The target is an HPt (histidine phosphotransfer) domain-containing protein from Gammaproteobacteria. Its binding site is largely helical, with nonpolar side chains interspersed among mostly acidic charged ones.

Target sequence: MLTTFSLYNQSTIYTGLPKDDLLMSALNLALLQELREFMEEDVFILVDEFELDTQARLDCLEKAIENKDAETLRTIAHTMKGGAAALGAENLSQHFRGLELRGRDASFQEIEQDFSNAKRCFAEAMRQIRGWLAQPL

The binder was a nanobody of 117 residues, with this starting sequence: EVQLVESGGGLVQPGRSLTLSCAASGFTISNLRSGWYRQAPGKQRELVAAIENEKIFYADSVKGRFTISRDNAKNSIYLQMNSLRPEDTALYYCAAFPVGRIAQDYWGQGTQVTVSS

A model of the two together, with the target as the first chain:
């Protein structure tokens, strides 16, 4: 068990995720394979678009956090949660769910740590997705 | 607001059929990549069927039994599920993959399909 995040750095084992939700991979590779079969080369476009869109939304989240704008935080994080799940980025989706709940509850205490963790997870998820896609079918 | 709302789930016996519906509001579903996902308890989400323009995907486990379709006039997609099996039991989600725009809800709450004797 102890090694779900430790496959990559062990730094995530104590992030508040329940132990039974600590998966071996940040990625749902079976889902990515299904998408790749459906989209063929267009899956690279989908991933590029997801990265750009998610980066833009992260910038909006930062401003919502600075302004303590709970409704904007909730709604943007909700959308990011869904987009990450659709690409099989399960851990990333859970980080955005955490930010969505912060917005729902108007809870801004130490939220910068949650936001930083989400950004780090996003960078790692993109690296993993692109690494997987670089392999031949 | 942007929404996807699934309906049509239920409890059915093996061998029976169900049609799932997904109604989109707040955006136009035509020409978007869209499809049906499912997730059984304790398992990862899987892509069941997807449609983009003329291109259609089915997971191997459902080929020949499930048919995805789109009705642009009703801004909806459908999943016709025939010859249902117990392993089709899952929460079924509709999803759309908009390009170059922000959607508030990419997933609905899902509609439960339970196939058992």
């Amino acid at each position: 068990m102890l090694t779900t995040f430790s496959l990559y750095n062990q730094s995530t084992i104590y992030t508040g995720l329940p132990k039974d939700d600590l998966l071996m991979s940040a990625l749902n590779l079976a889902l990515l394979q299904e998408l790749r079969e459906f989209m063929e080369e267009d899956v690279f476009i989908l991933v590029d678009e997801f990265e750009l869109d998610t980066q833009a939304r992260l910038d909006c989240l930062e401003k919502a956090i600075e302004n303590k704008d709970a409704e904007t935080l909730r709604t943007i994080a909700h959308t990011m949660k869904g987009g990450a799940a659709a690409l099989g980025a399960e851990n990333l989706s859970q980080h955005f769910r955490g930010l969505e709940l912060r917005g729902r509850d108007a809870s801004f205490q130490e939220i910068e740590q949650d936001f930083s963790n989400a950004k780090r997870c996003f960078a790692e998820a993109m690296r993993q997705i692109r690494g997987w896609l670089a392999q031949p079918l | 607001e942007v929404q996807l709302v699934e309906s049509g789930g239920g409890l059915v016996q093996p061998g029976r059929s169900l049609t799932l519906s997904c109604a989109a509001s707040g955006f136009t579903i035509s020409n978007l990549r869209s499809g049906w996902y499912r997730q059984a308890p304790g398992k990862q989400r899987e892509l069941v069927a997807a449609i983009e323009n003329e291109k259609i995907f089915y997971a191997d486990s459902v080929k020949g039994r499930f048919t995805i379709s789109r009705d642009n006039a009703k801004n909806s997609i459908y999943l016709q599920m025939n010859s249902l099996r117990p392993e089709d039991t899952a929460l079924y989600y509709c999803a759309a993959f908009p390009v170059g725009r922000i959607a508030q809800d990419y997933w609905g709450q899902g509609t439960q399909v339970t196939v058992s004797s």

No experiments were involved, so every structure and binding outcome here is a computational prediction. Residues are numbered sequentially along each chain, rather than by an antibody scheme, and belong to the nanobody unless marked as the target's. Each step mutated the parent sequence, meaning the best design up to that point, and was compared with it.

## Step 1: Phe97Tyr

Benchmarked against the parent sequence, Phe97Tyr ranked lower for predicted binding and was dropped. Phe97, in CDR3, had rested against target Ala86, whereas the variant could not be placed reliably on the target. Tyrosine adds only a hydroxyl, which suggested that a polar group was hard to accommodate on this nonpolar surface.

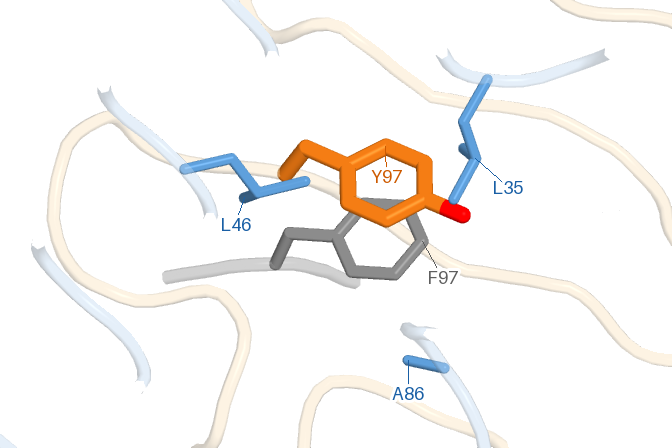
Phe97Tyr, with the old side chain in gray, the new one in orange, and target Leu35, Leu46 and Ala86 in blue. In every panel, a dashed line is a polar contact in that particular model; a bond that most other predictions lack is treated as absent in the text.

## Step 2: Glu52Tyr

Our calculations indicated that Glu52Tyr disfavored complex formation, so the glutamate stayed. This CDR2 residue lay against target Phe38, close to the like charge of target Asp42. Removing a repulsion can help, but the variant had no dependable binding mode, perhaps because the ring was too bulky for the space.

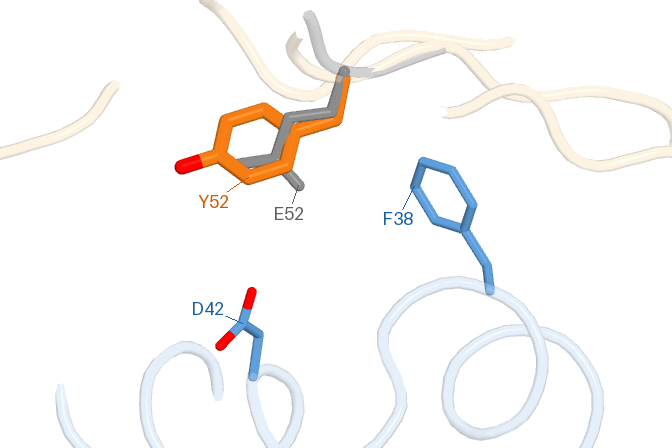
Glu52Tyr laid onto the parent's pose, with target Phe38 and Asp42.

## Step 3: Ile51Val

The predicted binding outlook for Ile51Val was neutral, and the parent sequence was retained. Both side chains at this CDR2 position only grazed target Phe38, so trimming one carbon probably cost little. Framework Tyr37 lost its hydrogen bond to the backbone of target Ala86 without an evident penalty.

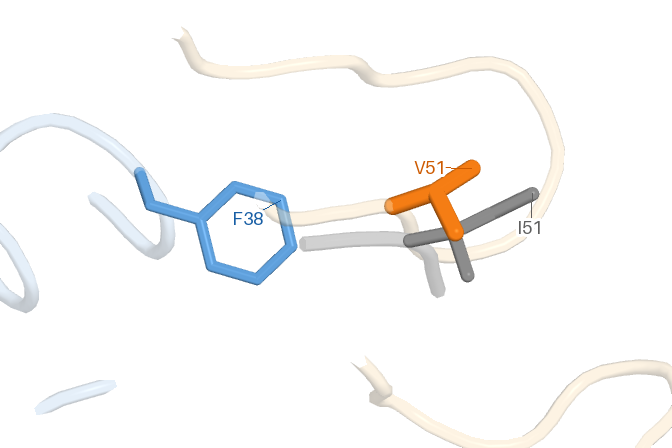
Ile51Val, shown with target Phe38.

## Step 4: Arg101Glu and Gln104Glu

For Arg101Glu with Gln104Glu, computed affinity showed no real departure from the parent sequence, and neither was kept. In CDR3, Arg101 had brushed target Asp53, while Glu101 found no lasting partner. Position 104 went from faint contact with target Thr79 to faint contact with target Arg57 and Thr79. Both positions seemed too peripheral in this pose for their charges to matter much.

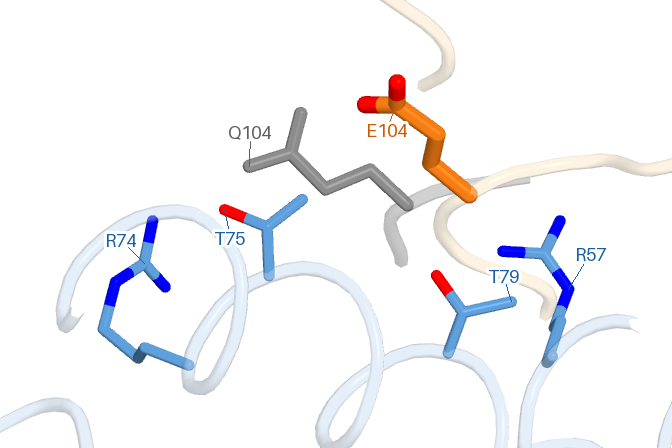
Gln104Glu, shown with target Arg57, Arg74, Thr75 and Thr79.

## Step 5: Phe97Tyr and Asp105Glu

Set against the parent sequence, the variant carrying Phe97Tyr and Asp105Glu ranked lower for predicted binding and was discarded. Phe97 had met target Ala86 and Asp105 had skimmed target Thr79, but the new complex was too uncertain to interpret. Since Phe97Tyr had also been unfavorable alone, the effect of Asp105Glu remained unknown.

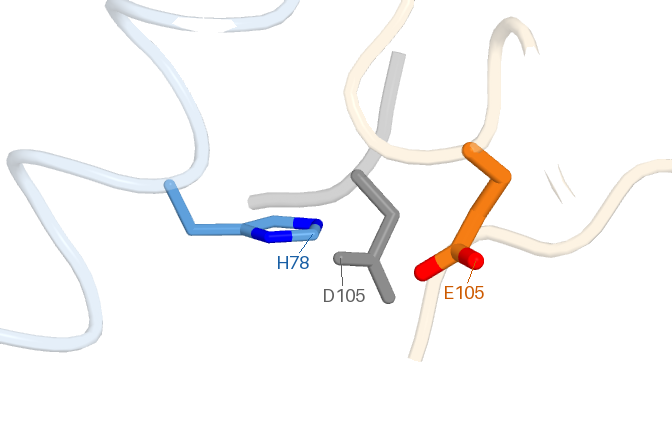
Asp105Glu, shown with target His78.

## Step 6: Gln104His

The calculations indicated that Gln104His was neutral toward complex formation, and it was not adopted. Where glutamine had lightly touched target Thr79, histidine formed a hydrogen bond to target Arg57. Meanwhile, Tyr37 lost its bond to the backbone of target Ala86. The two changes may have cancelled, or neither bond may have contributed much.

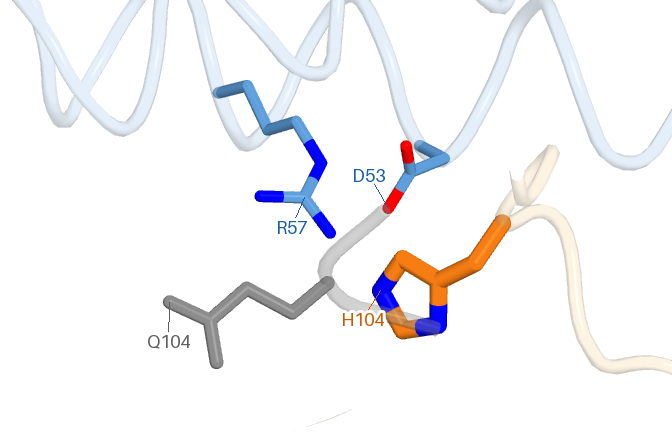
Gln104His with target Asp53 and Arg57, the parent laid onto the new pose.

## Step 7: Phe97Leu

Phe97Leu had a neutral outlook for predicted binding, leaving the parent sequence unchanged. Leucine gave up the packing against target Ala86 and made only glancing contact with target Leu35 and Met39. Taken with the tyrosine result, this suggested that nonpolar character mattered more at position 97 than an aromatic ring.

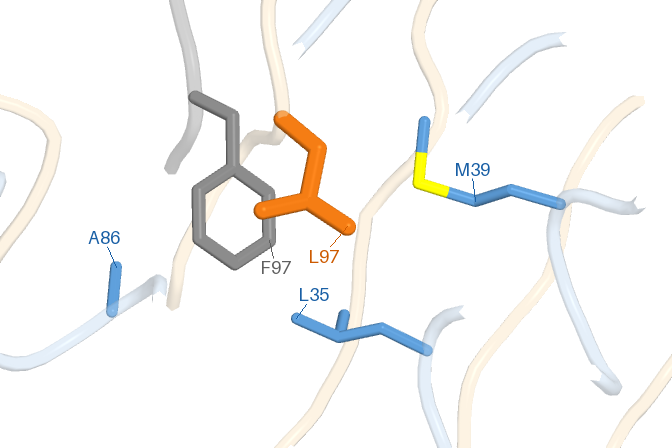
Phe97Leu, shown with target Leu35, Met39 and Ala86.

## Step 8: Arg33Phe and Tyr106Ser

With Arg33Phe and Tyr106Ser, predicted affinity improved, and both mutations entered the parent sequence. Arg33, in CDR1, had packed against target Met39 alone, while phenylalanine engaged target Leu35, Phe38 and Met39. Position 106, in CDR3, had no stable contact before or after.

The pose also shifted. Phe97 gained packing against target Leu46, Arg101 approached the like charge of target Arg57, and framework Leu47 lost its packing and backbone hydrogen bond with target Glu34. Replacing a charge with a ring on a hydrophobic patch was a plausible source of the gain, although neither mutation was tested alone.

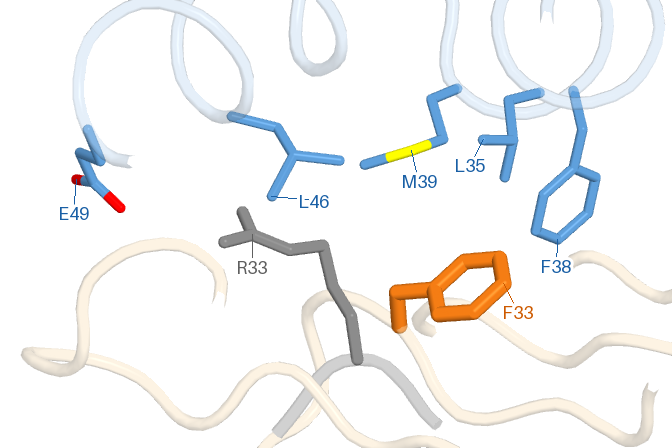
Arg33Phe, shown with target Leu35, Phe38, Met39, Leu46 and Glu49.

## Step 9: Phe33Leu and Phe57Val

Compared with the parent sequence, Phe33Leu with Phe57Val ranked far lower for predicted binding and was rejected. Phe33 had covered target Leu35, Phe38 and Met39, while Phe57 in CDR2 had leaned on target Glu34 and Phe38. With both rings gone, no convincing pose emerged. The smaller side chains probably left target Phe38 poorly enclosed, but the loss could not be assigned to either one.

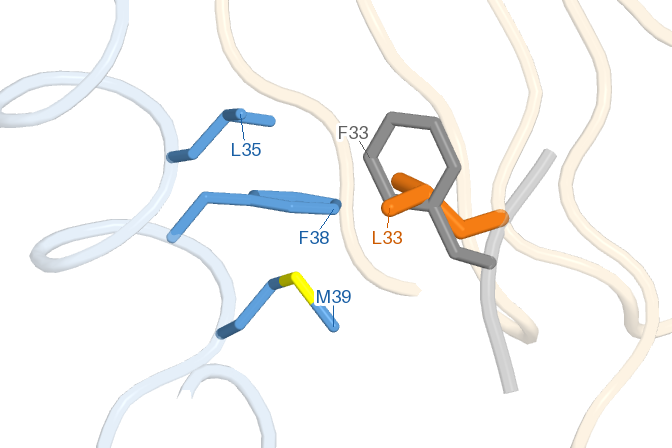
Phe33Leu, shown with target Leu35, Phe38 and Met39.

## Step 10: Ala50Ile

Modelling indicated that Ala50Ile disfavored complex formation, so alanine remained. Both side chains at this CDR2 position packed against target Phe38, and in the variant Leu47 even gained contact with target Leu31 and Glu34. The contacts did not explain the decline, though crowding by the branched side chain was one possibility.

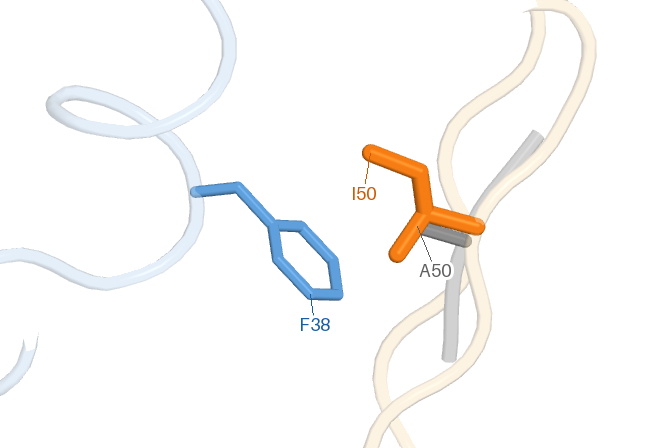
Ala50Ile, shown with target Phe38.

## Step 11: Ala103Arg

The computed binding outlook for Ala103Arg was neutral, and it was not carried forward. Ala103, in CDR3, had no consistent partner in this parent, and arginine only brushed target Asp53 and Arg57. Arg101 was no longer near the like charge of target Arg57, but that brought no net benefit.

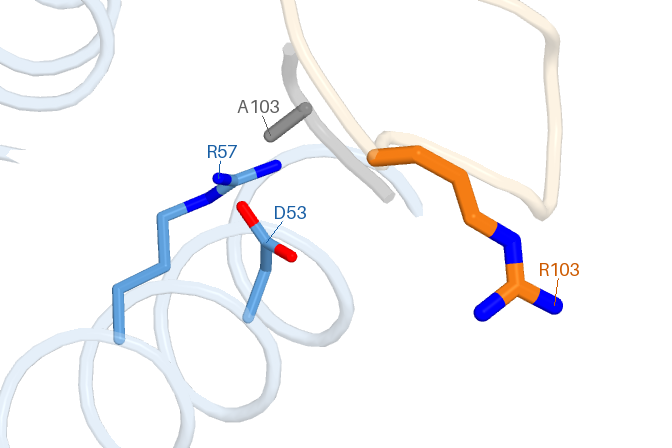
Ala103Arg with target Asp53 and Arg57, the parent laid onto the new pose.

## Step 12: Lys55Thr

Lys55Thr brought a steep decline in predicted affinity and was dropped. Lys55, in CDR2, had both packed against target Phe38 and hydrogen-bonded to its backbone. The variant had no reliable pose, and threonine was probably too short to do both jobs.

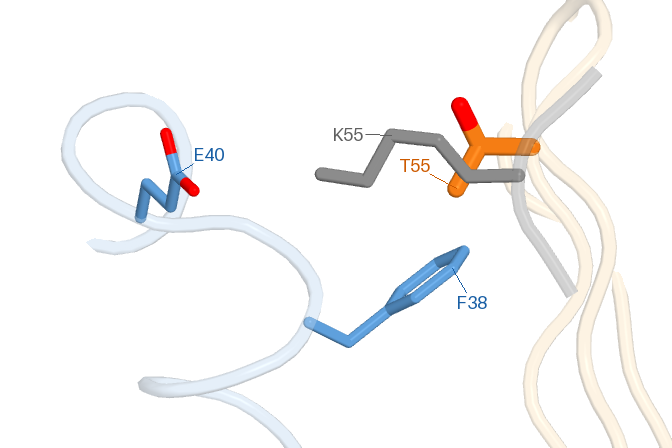
Lys55Thr, shown with target Phe38 and Glu40.

## Step 13: Lys55Phe

Benchmarked against the parent sequence, Lys55Phe ranked far lower for predicted binding, so lysine stayed. Phenylalanine offered ample nonpolar surface but could not replace the hydrogen bond to the backbone of target Phe38, and the complex was poorly defined. Bulk alone appeared insufficient here.

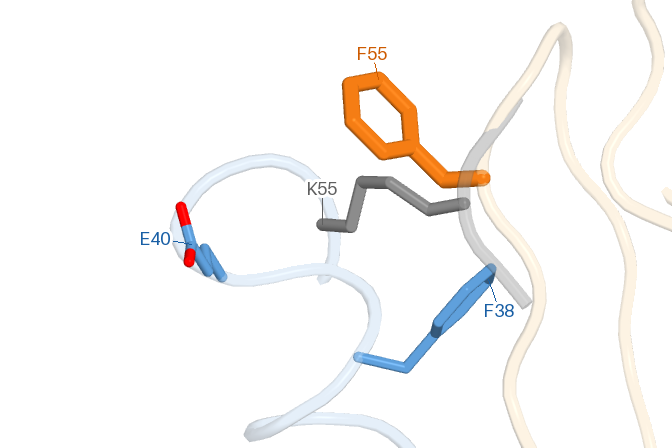
Lys55Phe, shown with target Phe38 and Glu40.

## Step 14: Asp105Thr

Our calculations indicated that Asp105Thr strongly favored complex formation, and it joined the parent sequence. The CDR3 aspartate had hardly reached target Thr79 and Gly82, whereas threonine settled against target Ala86. A carboxylate is costly to strip of water, so a neutral side chain bearing a methyl group probably suited this surface better.

Elsewhere, Leu47 regained its packing and backbone hydrogen bond with target Glu34. Two like-charge pairings disappeared, Glu52 with target Asp42 and Arg101 with target Arg57. The gain came despite framework Glu46 approaching target Glu34 and Tyr37 losing its bond to the backbone of target Ala86.

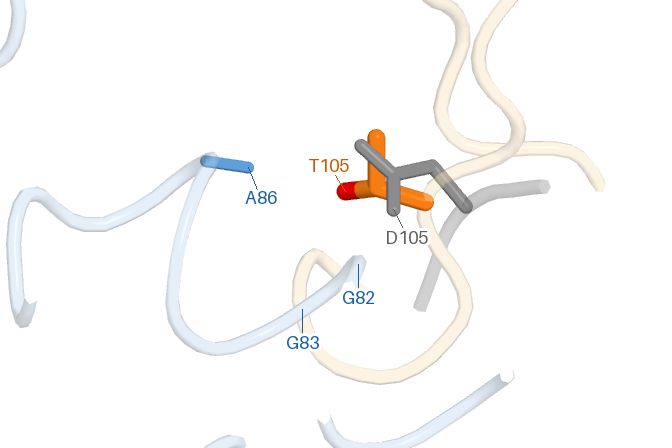
Asp105Thr, shown with target Gly82, Gly83 and Ala86.

## Step 15: Ala103Pro

The predicted binding outlook for Ala103Pro was negative, and it was set aside. In the current parent, Ala103 sat against target Phe50 and Asp53, but proline held no stable contact. The pose shifted, Arg101 lost its packing and salt bridge with target Glu49, and Ile102 left target Leu46. Tyr37 recovered its hydrogen bond, while Glu52 again neared target Asp42. Proline's constrained backbone may have bent CDR3 away from its partners.

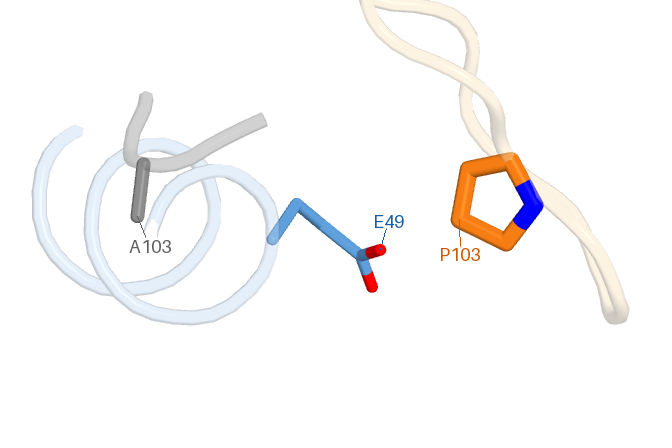
Ala103Pro with target Glu49, the parent laid onto the new pose.

## Step 16: Lys55Tyr

With Lys55Tyr, computed affinity fell far below that of the parent sequence, which was retained. The lysine's packing and hydrogen bond at target Phe38 gave way to a complex with no trustworthy pose. Tyrosine, like threonine, can donate a hydrogen bond, so the three substitutions together pointed to a need for lysine's flexible reach, its positive charge, or both.

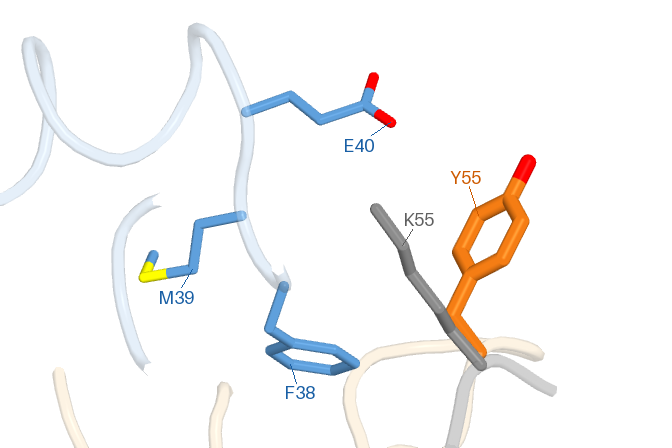
Lys55Tyr, shown with target Phe38, Met39 and Glu40.

## Step 17: Ala103Leu

Relative to the parent sequence, Ala103Leu ranked lower for predicted binding and was not kept. Leucine packed against target Glu49 instead of target Phe50 and Asp53. Leu47 lost its hold on target Glu34, and Glu52 moved near target Asp42.

Several seemingly helpful changes did not compensate: framework Arg45 formed a salt bridge with target Glu90, Tyr37 regained its hydrogen bond, and Glu46 moved away from target Glu34. Leucine was probably too large for the niche that alanine occupied in this parent.

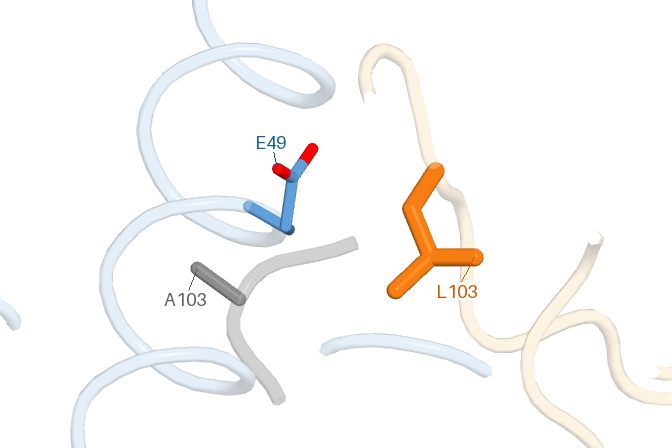
Ala103Leu with target Glu49, the parent laid onto the new pose.

## Step 18: Gly100Arg

The calculations indicated that Gly100Arg favored complex formation, and it was adopted. Glycine at this CDR3 position had only grazed target Glu49. Arginine formed a salt bridge with target Asp42 and packed against target Ile45. Its charged tip and long hydrocarbon stem appeared to suit a spot where acidic and nonpolar residues lay side by side.

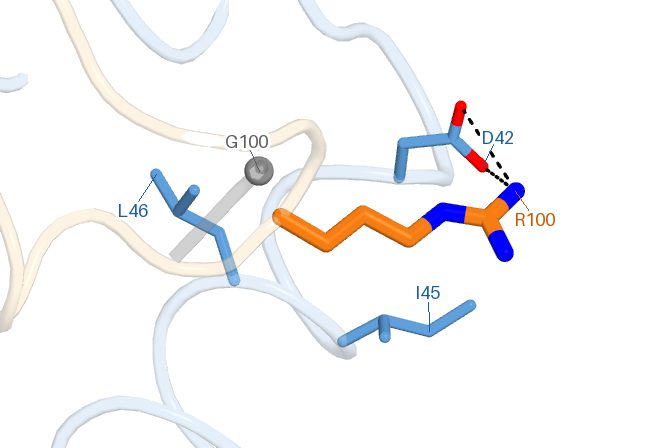
Gly100Arg with target Asp42, Ile45 and Leu46, the parent laid onto the new pose.

## What the predictions favored

The best design combined Arg33Phe, Gly100Arg, Asp105Thr and Tyr106Ser. It ranked far above the starting sequence for predicted binding, and its interface was modelled with confidence.

Final sequence: EVQLVESGGGLVQPGRSLTLSCAASGFTISNLFSGWYRQAPGKQRELVAAIENEKIFYADSVKGRFTISRDNAKNSIYLQMNSLRPEDTALYYCAAFPVRRIAQTSWGQGTQVTVSS

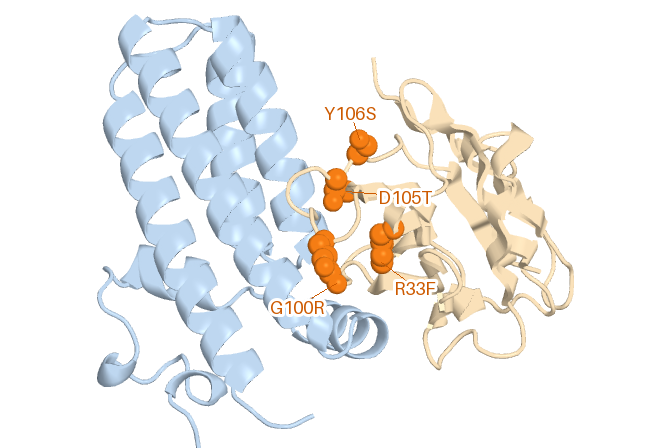
The final complex, with the target in pale blue, the nanobody in pale orange, and side chains that differ from the start as orange spheres.

The predictions favored a binder that surrounded target Phe38. Phe33 covered it along with target Leu35 and Met39, Phe57 supplied a second ring, and Lys55 added packing and a hydrogen bond to its backbone. Nearby, alanine was preferred to isoleucine at position 50, and glutamate to tyrosine at 52.

In CDR3, the favored arrangement paired nonpolar packing with positive charge. Phe97 lay against target Met39 and Leu46, and Ile102 against target Leu46, Phe50, Ala86 and Leu87. Small, uncharged Ala103 and Thr105 fitted against target Phe50 and Ala86, respectively, while Arg100 and Arg101 formed salt bridges with target Asp42 and Asp53. The framework completed the interface, with Gln44 and Arg45 at target Asn28, Tyr37 at target Leu31, Leu47 at target Glu34, and Trp107 across target Gly82, Ala85 and Ala86.

The predictions weighed most heavily against replacing Lys55 and against shrinking Phe33 and Phe57 together. They also favored avoiding tyrosine at 97, aspartate at 105, and proline or leucine at 103 once that position lay against the target.